Researcher: The target is an XRE family transcriptional regulator from Mycobacteriaceae: MTTTHAPTHAPADFAPIHPGEILLTEFLEPLGITQYRIAKAIGVPARRINEIVHGKRAITADTALRLSRALGLSDMFWVNMQAQYDADIARDHLAARLDAINNMVPINSGD

The starting binder is a nanobody, numbered sequentially along its chain: QVQLQESGGGLVQPGGSLRLSCAASGTISSRSLLGWYRQAPGKERELVASIYSESVIYYAESVEGRFTISRDNVKNTLYLQMNSLKPEDTAMYYCRDYSSDSWGQGTQVTVSS

Modeller: All structures and binding outcomes here come from predictions of the complex, not from measurements.

Researcher: The first candidate is Y52G. In the binder's CDR2, Tyr52 rests against target Gln84 and hydrogen-bonds to Asp88. What happens?

Modeller: Predicted affinity is far lower, with no reliable pose. Glycine probably leaves a gap where the ring and hydroxyl met the target's helix.

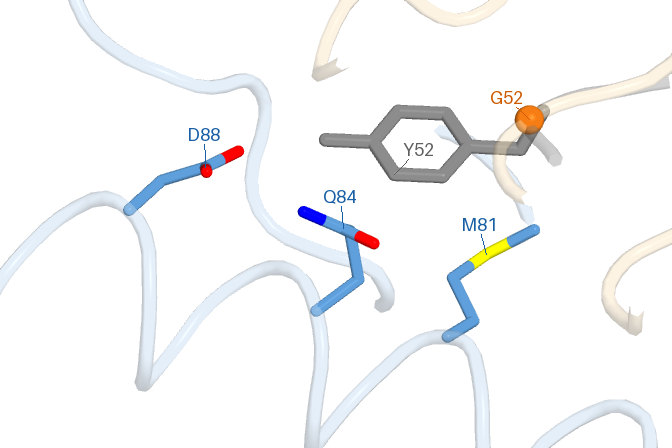
Y52G near target Met81, Gln84 and Asp88, with the old side chain gray, the new orange and the target blue. Here and below, any dashes link polar atoms that lie close in one sampled model; the text counts only contacts that most of the models share.

Researcher: What about E54P, where CDR2's Glu54 has no consistent target contact?

Modeller: Computed binding is about unchanged. Proline makes no steady contact either, so there seems little to lose. The starting sequence remains the working design.

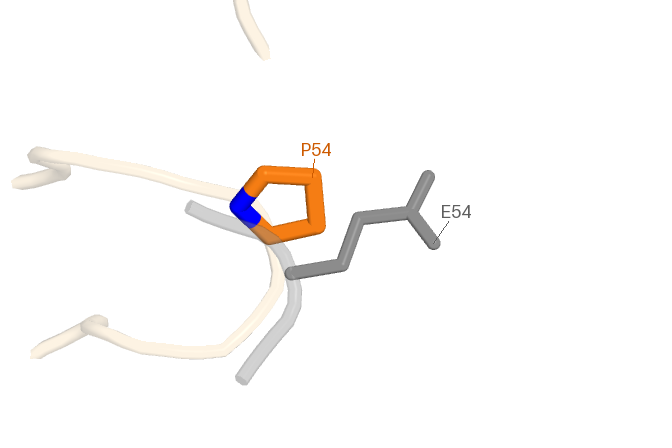
E54P, with no target residue close enough to draw.

Researcher: Next come R31I and Y98W. CDR1's Arg31 salt-bridges target Asp88 and Asp92, touches Pro16 and hydrogen-bonds to Phe14's backbone. CDR3's Tyr98 lies against target Ile17, Ile22 and Glu26, hydrogen-bonding to Glu21 and Thr25.

Modeller: Computed binding goes down sharply, and the pose is uncertain. Losing arginine's charge and tyrosine's hydroxyl could both matter.

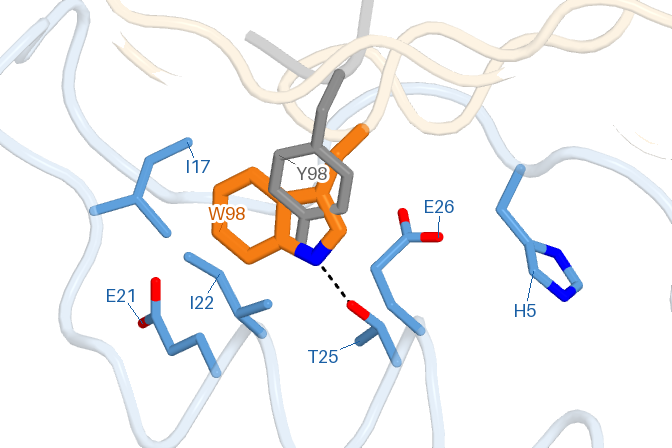
Y98W near target Ile17, Glu21, Ile22, Thr25 and Glu26.

Researcher: And V56N? CDR2's Val56 nestles against target Phe77, Asn80 and Met81.

Modeller: Predicted affinity is lower, without a dependable pose. A polar amide probably suits this largely hydrophobic patch poorly.

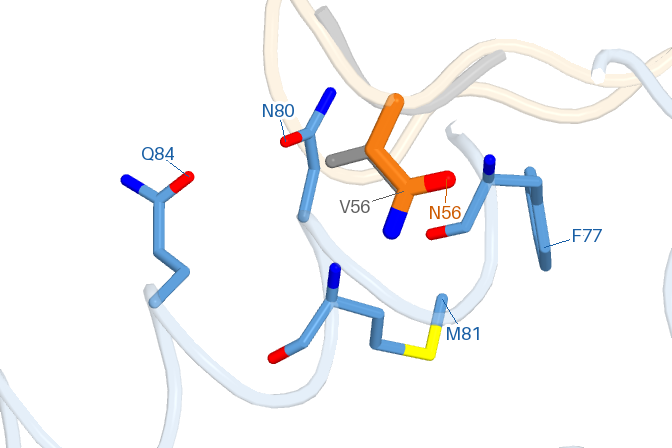
V56N laid onto the earlier pose, near target Phe77, Asn80 and Met81.

Researcher: Take S55A with I57W, both in CDR2. Ser55's backbone hydrogen-bonds to target Asn80, while Ile57 only grazes Phe77.

Modeller: Computed binding goes a long way down, with no clear placement. Alanine could keep a backbone bond, so tryptophan's bulk is a suspect, though neither swap is isolated.

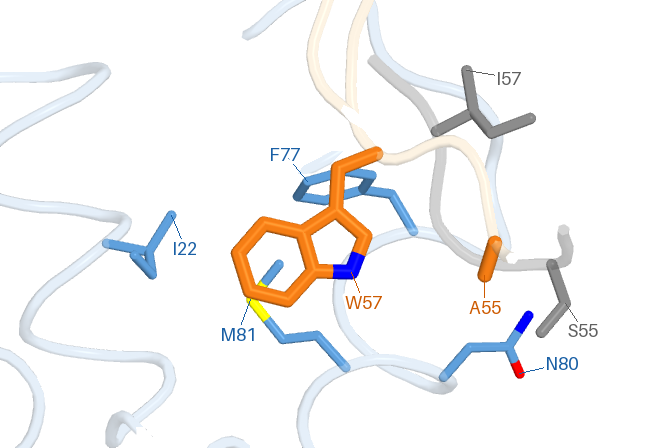
I57W and S55A laid onto the earlier pose, near target Phe77 and Asn80.

Researcher: How about R31Y and Y98L, replacing the arginine at target Asp88 and Asp92 and the tyrosine at Glu21 and Thr25?

Modeller: Predicted affinity is lower, and the pose is unresolved. Tyrosine cannot form salt bridges and leucine's side chain cannot hydrogen-bond, so either may contribute.

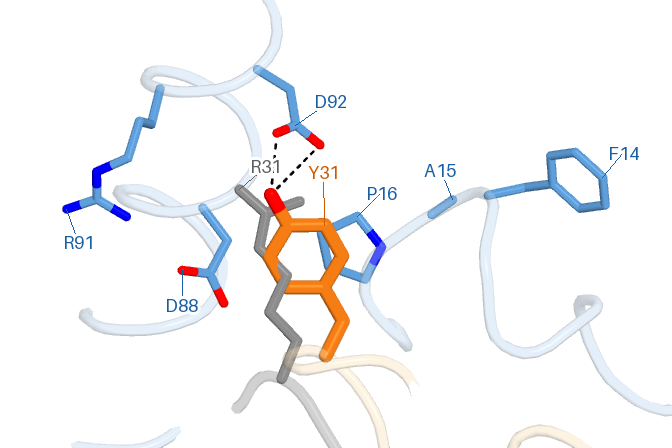
R31Y near target Phe14, Pro16, Asp88 and Asp92.

Researcher: Now S55N, Y58L and R96Q. Ser55 bonds to target Asn80, CDR2's Tyr58 touches target Leu73, and CDR3's Arg96 salt-bridges target Glu26.

Modeller: Computed binding holds about level. Asn55 keeps the backbone bond and leans on Asn80, Leu58 meets target Phe27, Leu73 and Phe77, and Gln96 loses contact. Added packing may offset the missing salt bridge.

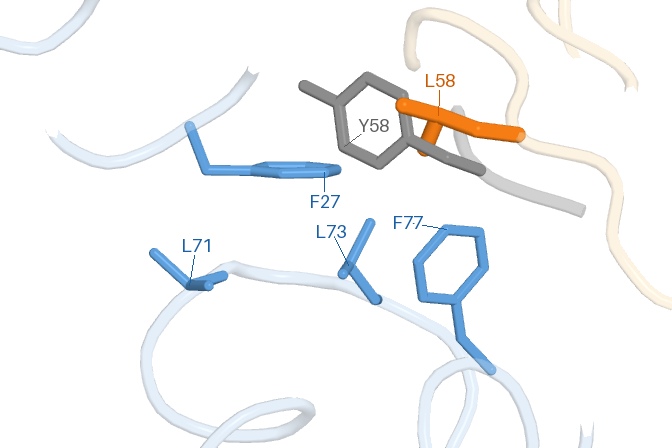
Y58L near target Phe27, Leu73 and Phe77.

Researcher: Suppose R31Y, S55Y and V56F go together, changing the residues at target Asp88 and Asp92, at Asn80, and at Phe77 and Met81.

Modeller: Predicted affinity is much lower, and no trustworthy pose emerges. Lost charge and crowding in CDR2 are both plausible causes.

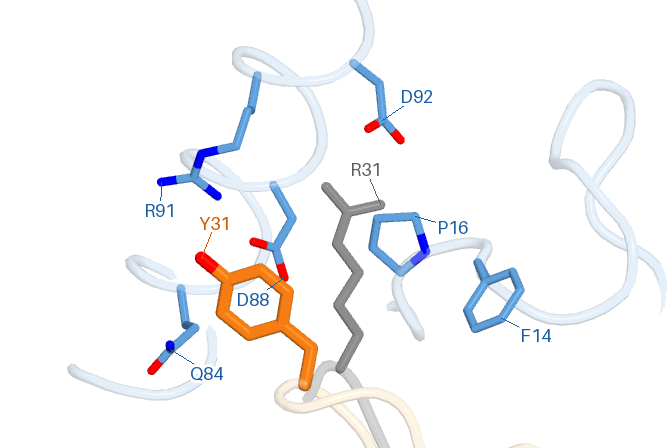
R31Y laid onto the earlier pose, near target Phe14, Asp88 and Asp92.

Researcher: What of S53W, Y58E and S99R? CDR2's Ser53 hydrogen-bonds to target Gln84, Tyr58 touches Leu73, and CDR3's Ser99 brushes target Ile17.

Modeller: Computed binding goes down, leaving the pose in doubt. Bulk at 53 or charge beside hydrophobic Leu73 might explain it. The working design is still the original.

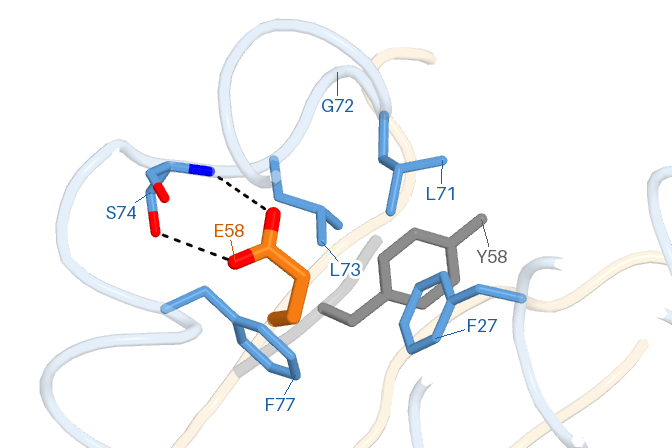
Y58E near target Phe27, Leu73 and Phe77.

Researcher: Then S30R, where CDR1's Ser30 has no steady target contact?

Modeller: Predicted affinity is higher, and this becomes the working design. Arg30 makes a backbone hydrogen bond with target Asp13, and its positive charge probably suits that acidic neighbor.

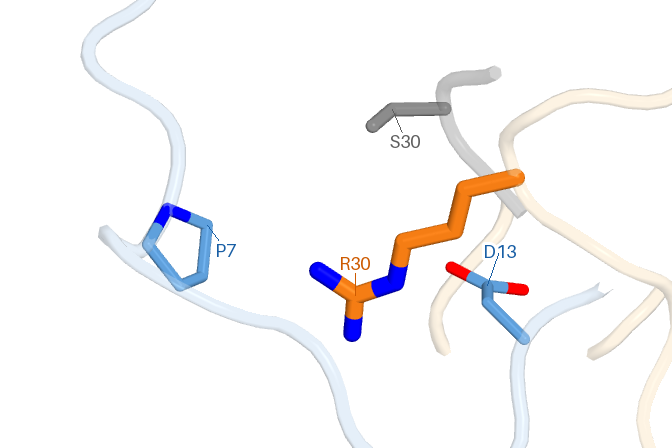
S30R near target Pro7 and Asp13.

Researcher: On that background come S53G, Y58L and Y98R. Ser53 now just grazes target Gln84, Tyr58 covers Phe27, Leu73 and Phe77, and Tyr98 still bonds to Glu21 and Thr25.

Modeller: Computed binding goes up, so all three join the working design. Arg98 salt-bridges target Glu21 and Glu26 and keeps the Thr25 bond. Leu58 retains the hydrophobic contacts, while Gly53 makes none. Binder Tyr52 reaches target Ile17, though Ser55 loses its Asn80 bond. Charge pairing may help, but the credit cannot be divided.

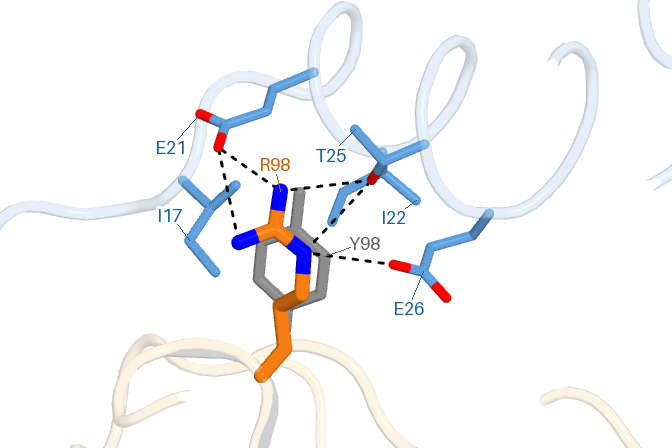
Y98R near target Glu21, Thr25 and Glu26.

Researcher: Consider L33S and R98K. CDR1's Leu33 presses on target Ile22 and Glu26, and Arg98 bridges both glutamates.

Modeller: Predicted affinity is higher, and both swaps are carried forward. Ser33 only skims Ile22, and Lys98 keeps just the Glu26 bridge. Elsewhere, binder Arg30 gains a salt bridge to target Asp13, and Arg31 regains its Phe14 and Asp88 bonds, while Tyr52 leaves Ile17. Smaller side chains may let the nanobody seat differently.

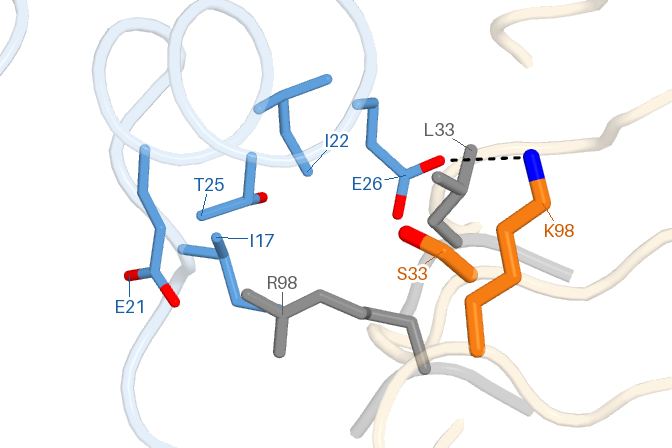
R98K and L33S near target Glu21, Ile22 and Glu26.

Researcher: What about S33L, E54G and K98R? Ser33 skims target Ile22, Glu54 now has a backbone bond to target Gln84, and Lys98 pairs with Glu26.

Modeller: Computed binding goes down. Leu33 and Arg98 recover their broader contacts, but the pose shifts. Gly54 loses touch, and binder Tyr52 gives up target Glu26, Phe77 and its backbone bond to Gln84. The seating of CDR2 may matter more than the recovered contacts.

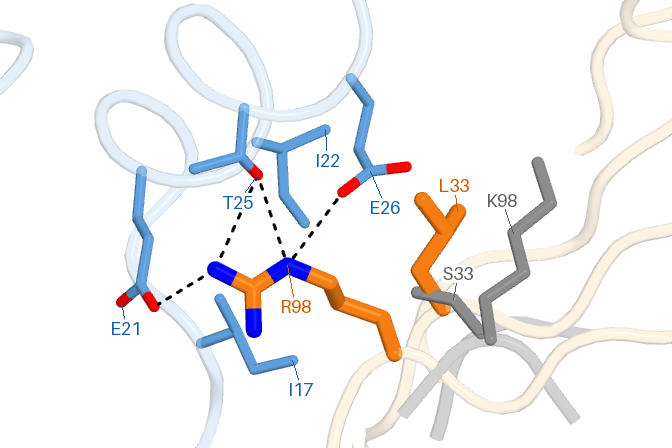
K98R and S33L near target Glu21, Ile22 and Glu26.

Researcher: And S99Y? Ser99 lightly touches target Phe14 and Ile17.

Modeller: Predicted affinity is much the same, so the working design stays. Tyr99 lies against Phe14, but binder Arg30 loses its Asp13 bridge, perhaps an even trade.

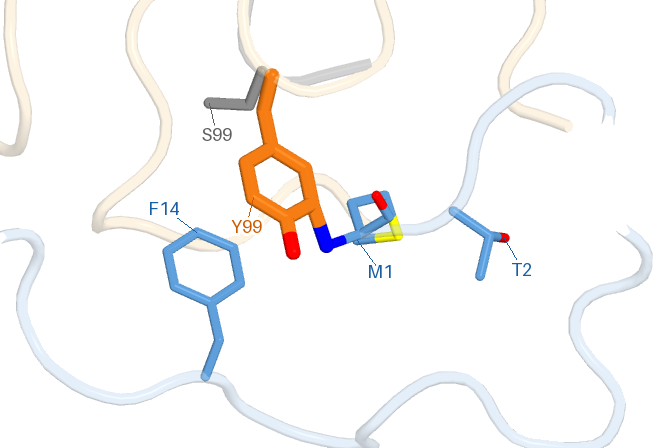
S99Y near target Phe14, with the old binder laid onto the new pose.

Researcher: How does V56F fare alone? Val56 sits among target Phe77, Asn80, Met81 and Gln84.

Modeller: Computed binding goes down steeply, with no credible pose. Taken with the asparagine result, this suggests the site wants a side chain both hydrophobic and compact.

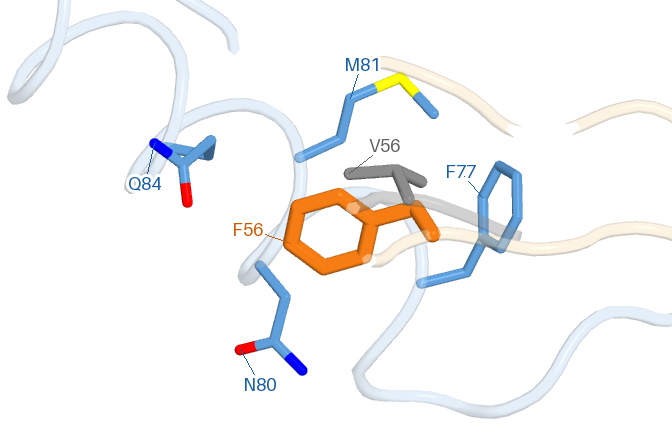
V56F near target Phe77, Asn80, Met81 and Gln84.

Researcher: Next are R30K and G53Y. Arg30 salt-bridges target Asp13, and Gly53 scarcely reaches Gln84.

Modeller: Predicted affinity is lower. Lys30 has no steady contact. Tyr53 bonds to target Ile17's backbone and meets Ile22, Met81, Gln84 and Tyr85, yet binder Tyr52 loses its backbone bond to Gln84. The new packing apparently cannot repay those losses.

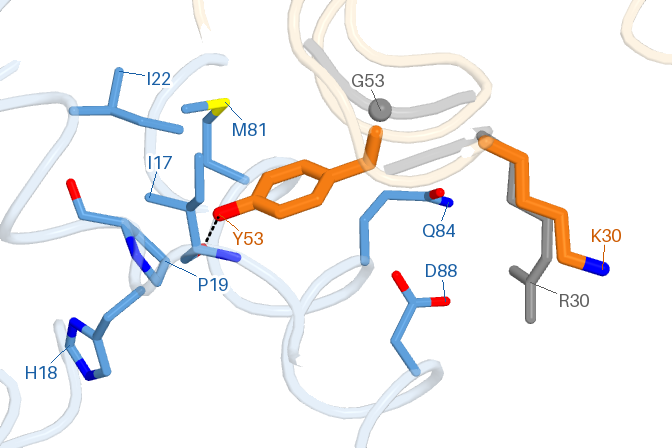
G53Y and R30K, with target Ile17, Ile22, Met81 and Gln84.

Researcher: What does E54P do in this working design, where Glu54 has its backbone bond to target Gln84?

Modeller: Here computed binding goes down. Pro54 touches Gln84 without that bond, binder Val56 loses Gln84, and Arg30's bridge disappears. Proline has no backbone NH and restricts the loop, which probably matters only once this position engages the target.

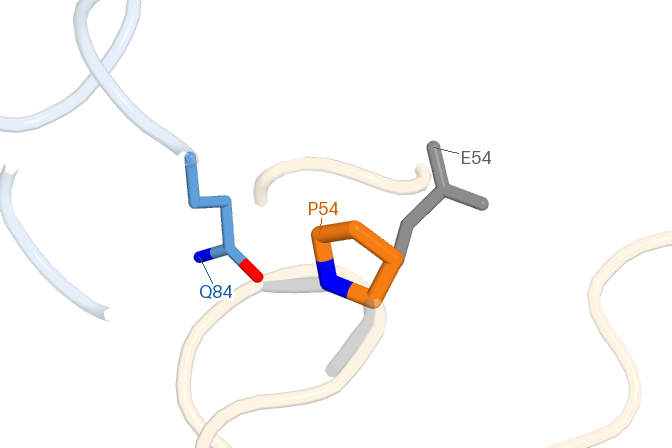
E54P near target Gln84.

Researcher: Take S29F, R30I and R31H in CDR1. Ser29 hydrogen-bonds to target Asp13 and touches Phe14, while the arginines bridge Asp13, Asp88 and Asp92.

Modeller: Predicted affinity is far lower. Phe29 and Ile30 lose contact. His31 keeps the Phe14 backbone bond and some packing but forms no salt bridge. Losing the pairings with all three aspartates is the likely cause.

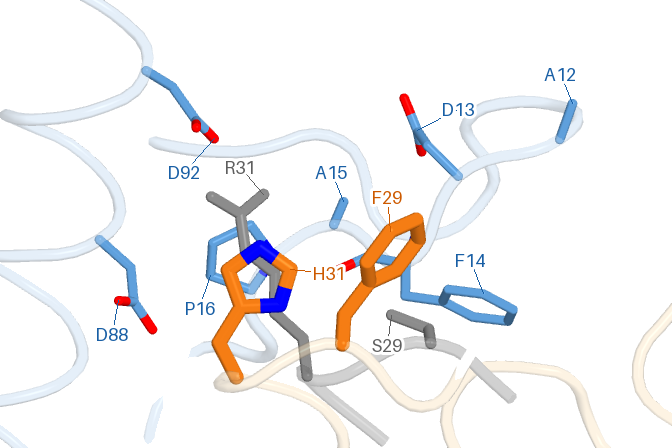
R31H and S29F near target Asp13, Phe14, Asp88 and Asp92.

Researcher: Which design is best overall?

Modeller: The one carrying S30R, L33S, S53G, Y58L and Y98K, with a confidently modelled interface and far higher predicted affinity than the start: QVQLQESGGGLVQPGGSLRLSCAASGTISRRSSLGWYRQAPGKERELVASIYGESVILYAESVEGRFTISRDNVKNTLYLQMNSLKPEDTAMYYCRDKSSDSWGQGTQVTVSS

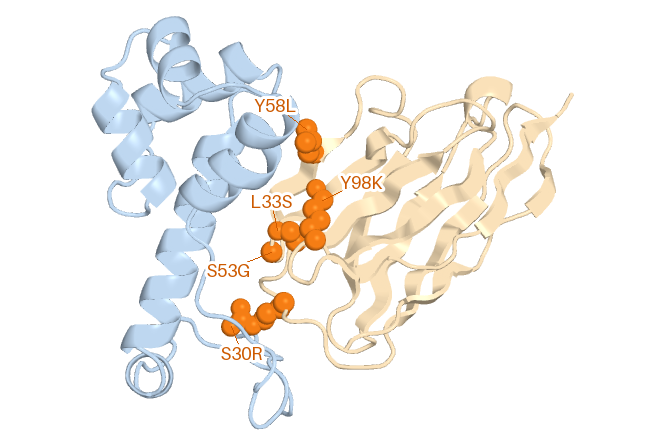
The final complex, target pale blue and binder pale orange, with side chains that differ from the start as orange spheres.

Researcher: So what does this target want from a binder?

Modeller: The predictions favor positive charges facing its acidic residues: binder Arg30 at target Asp13, Arg31 at Asp88 and Asp92, and Lys98 at Glu26, with Ser29 adding a hydrogen bond to Asp13. They also favor closely fitted packing: binder Tyr52 against target Ile22, Phe77 and Met81, compact Val56 against Phe77 and Met81, and Leu58 against Phe27 and Leu73. The backbone at binder positions 52, 54 and 55 hydrogen-bonds to target Gln84. Small residues at 33 and 53 appear helpful, though neither was changed alone.

The predictions argue against stripping CDR1's charges, glycine at 52, asparagine or phenylalanine at 56, proline at an engaged position 54, and added bulk that disturbs CDR2's seating.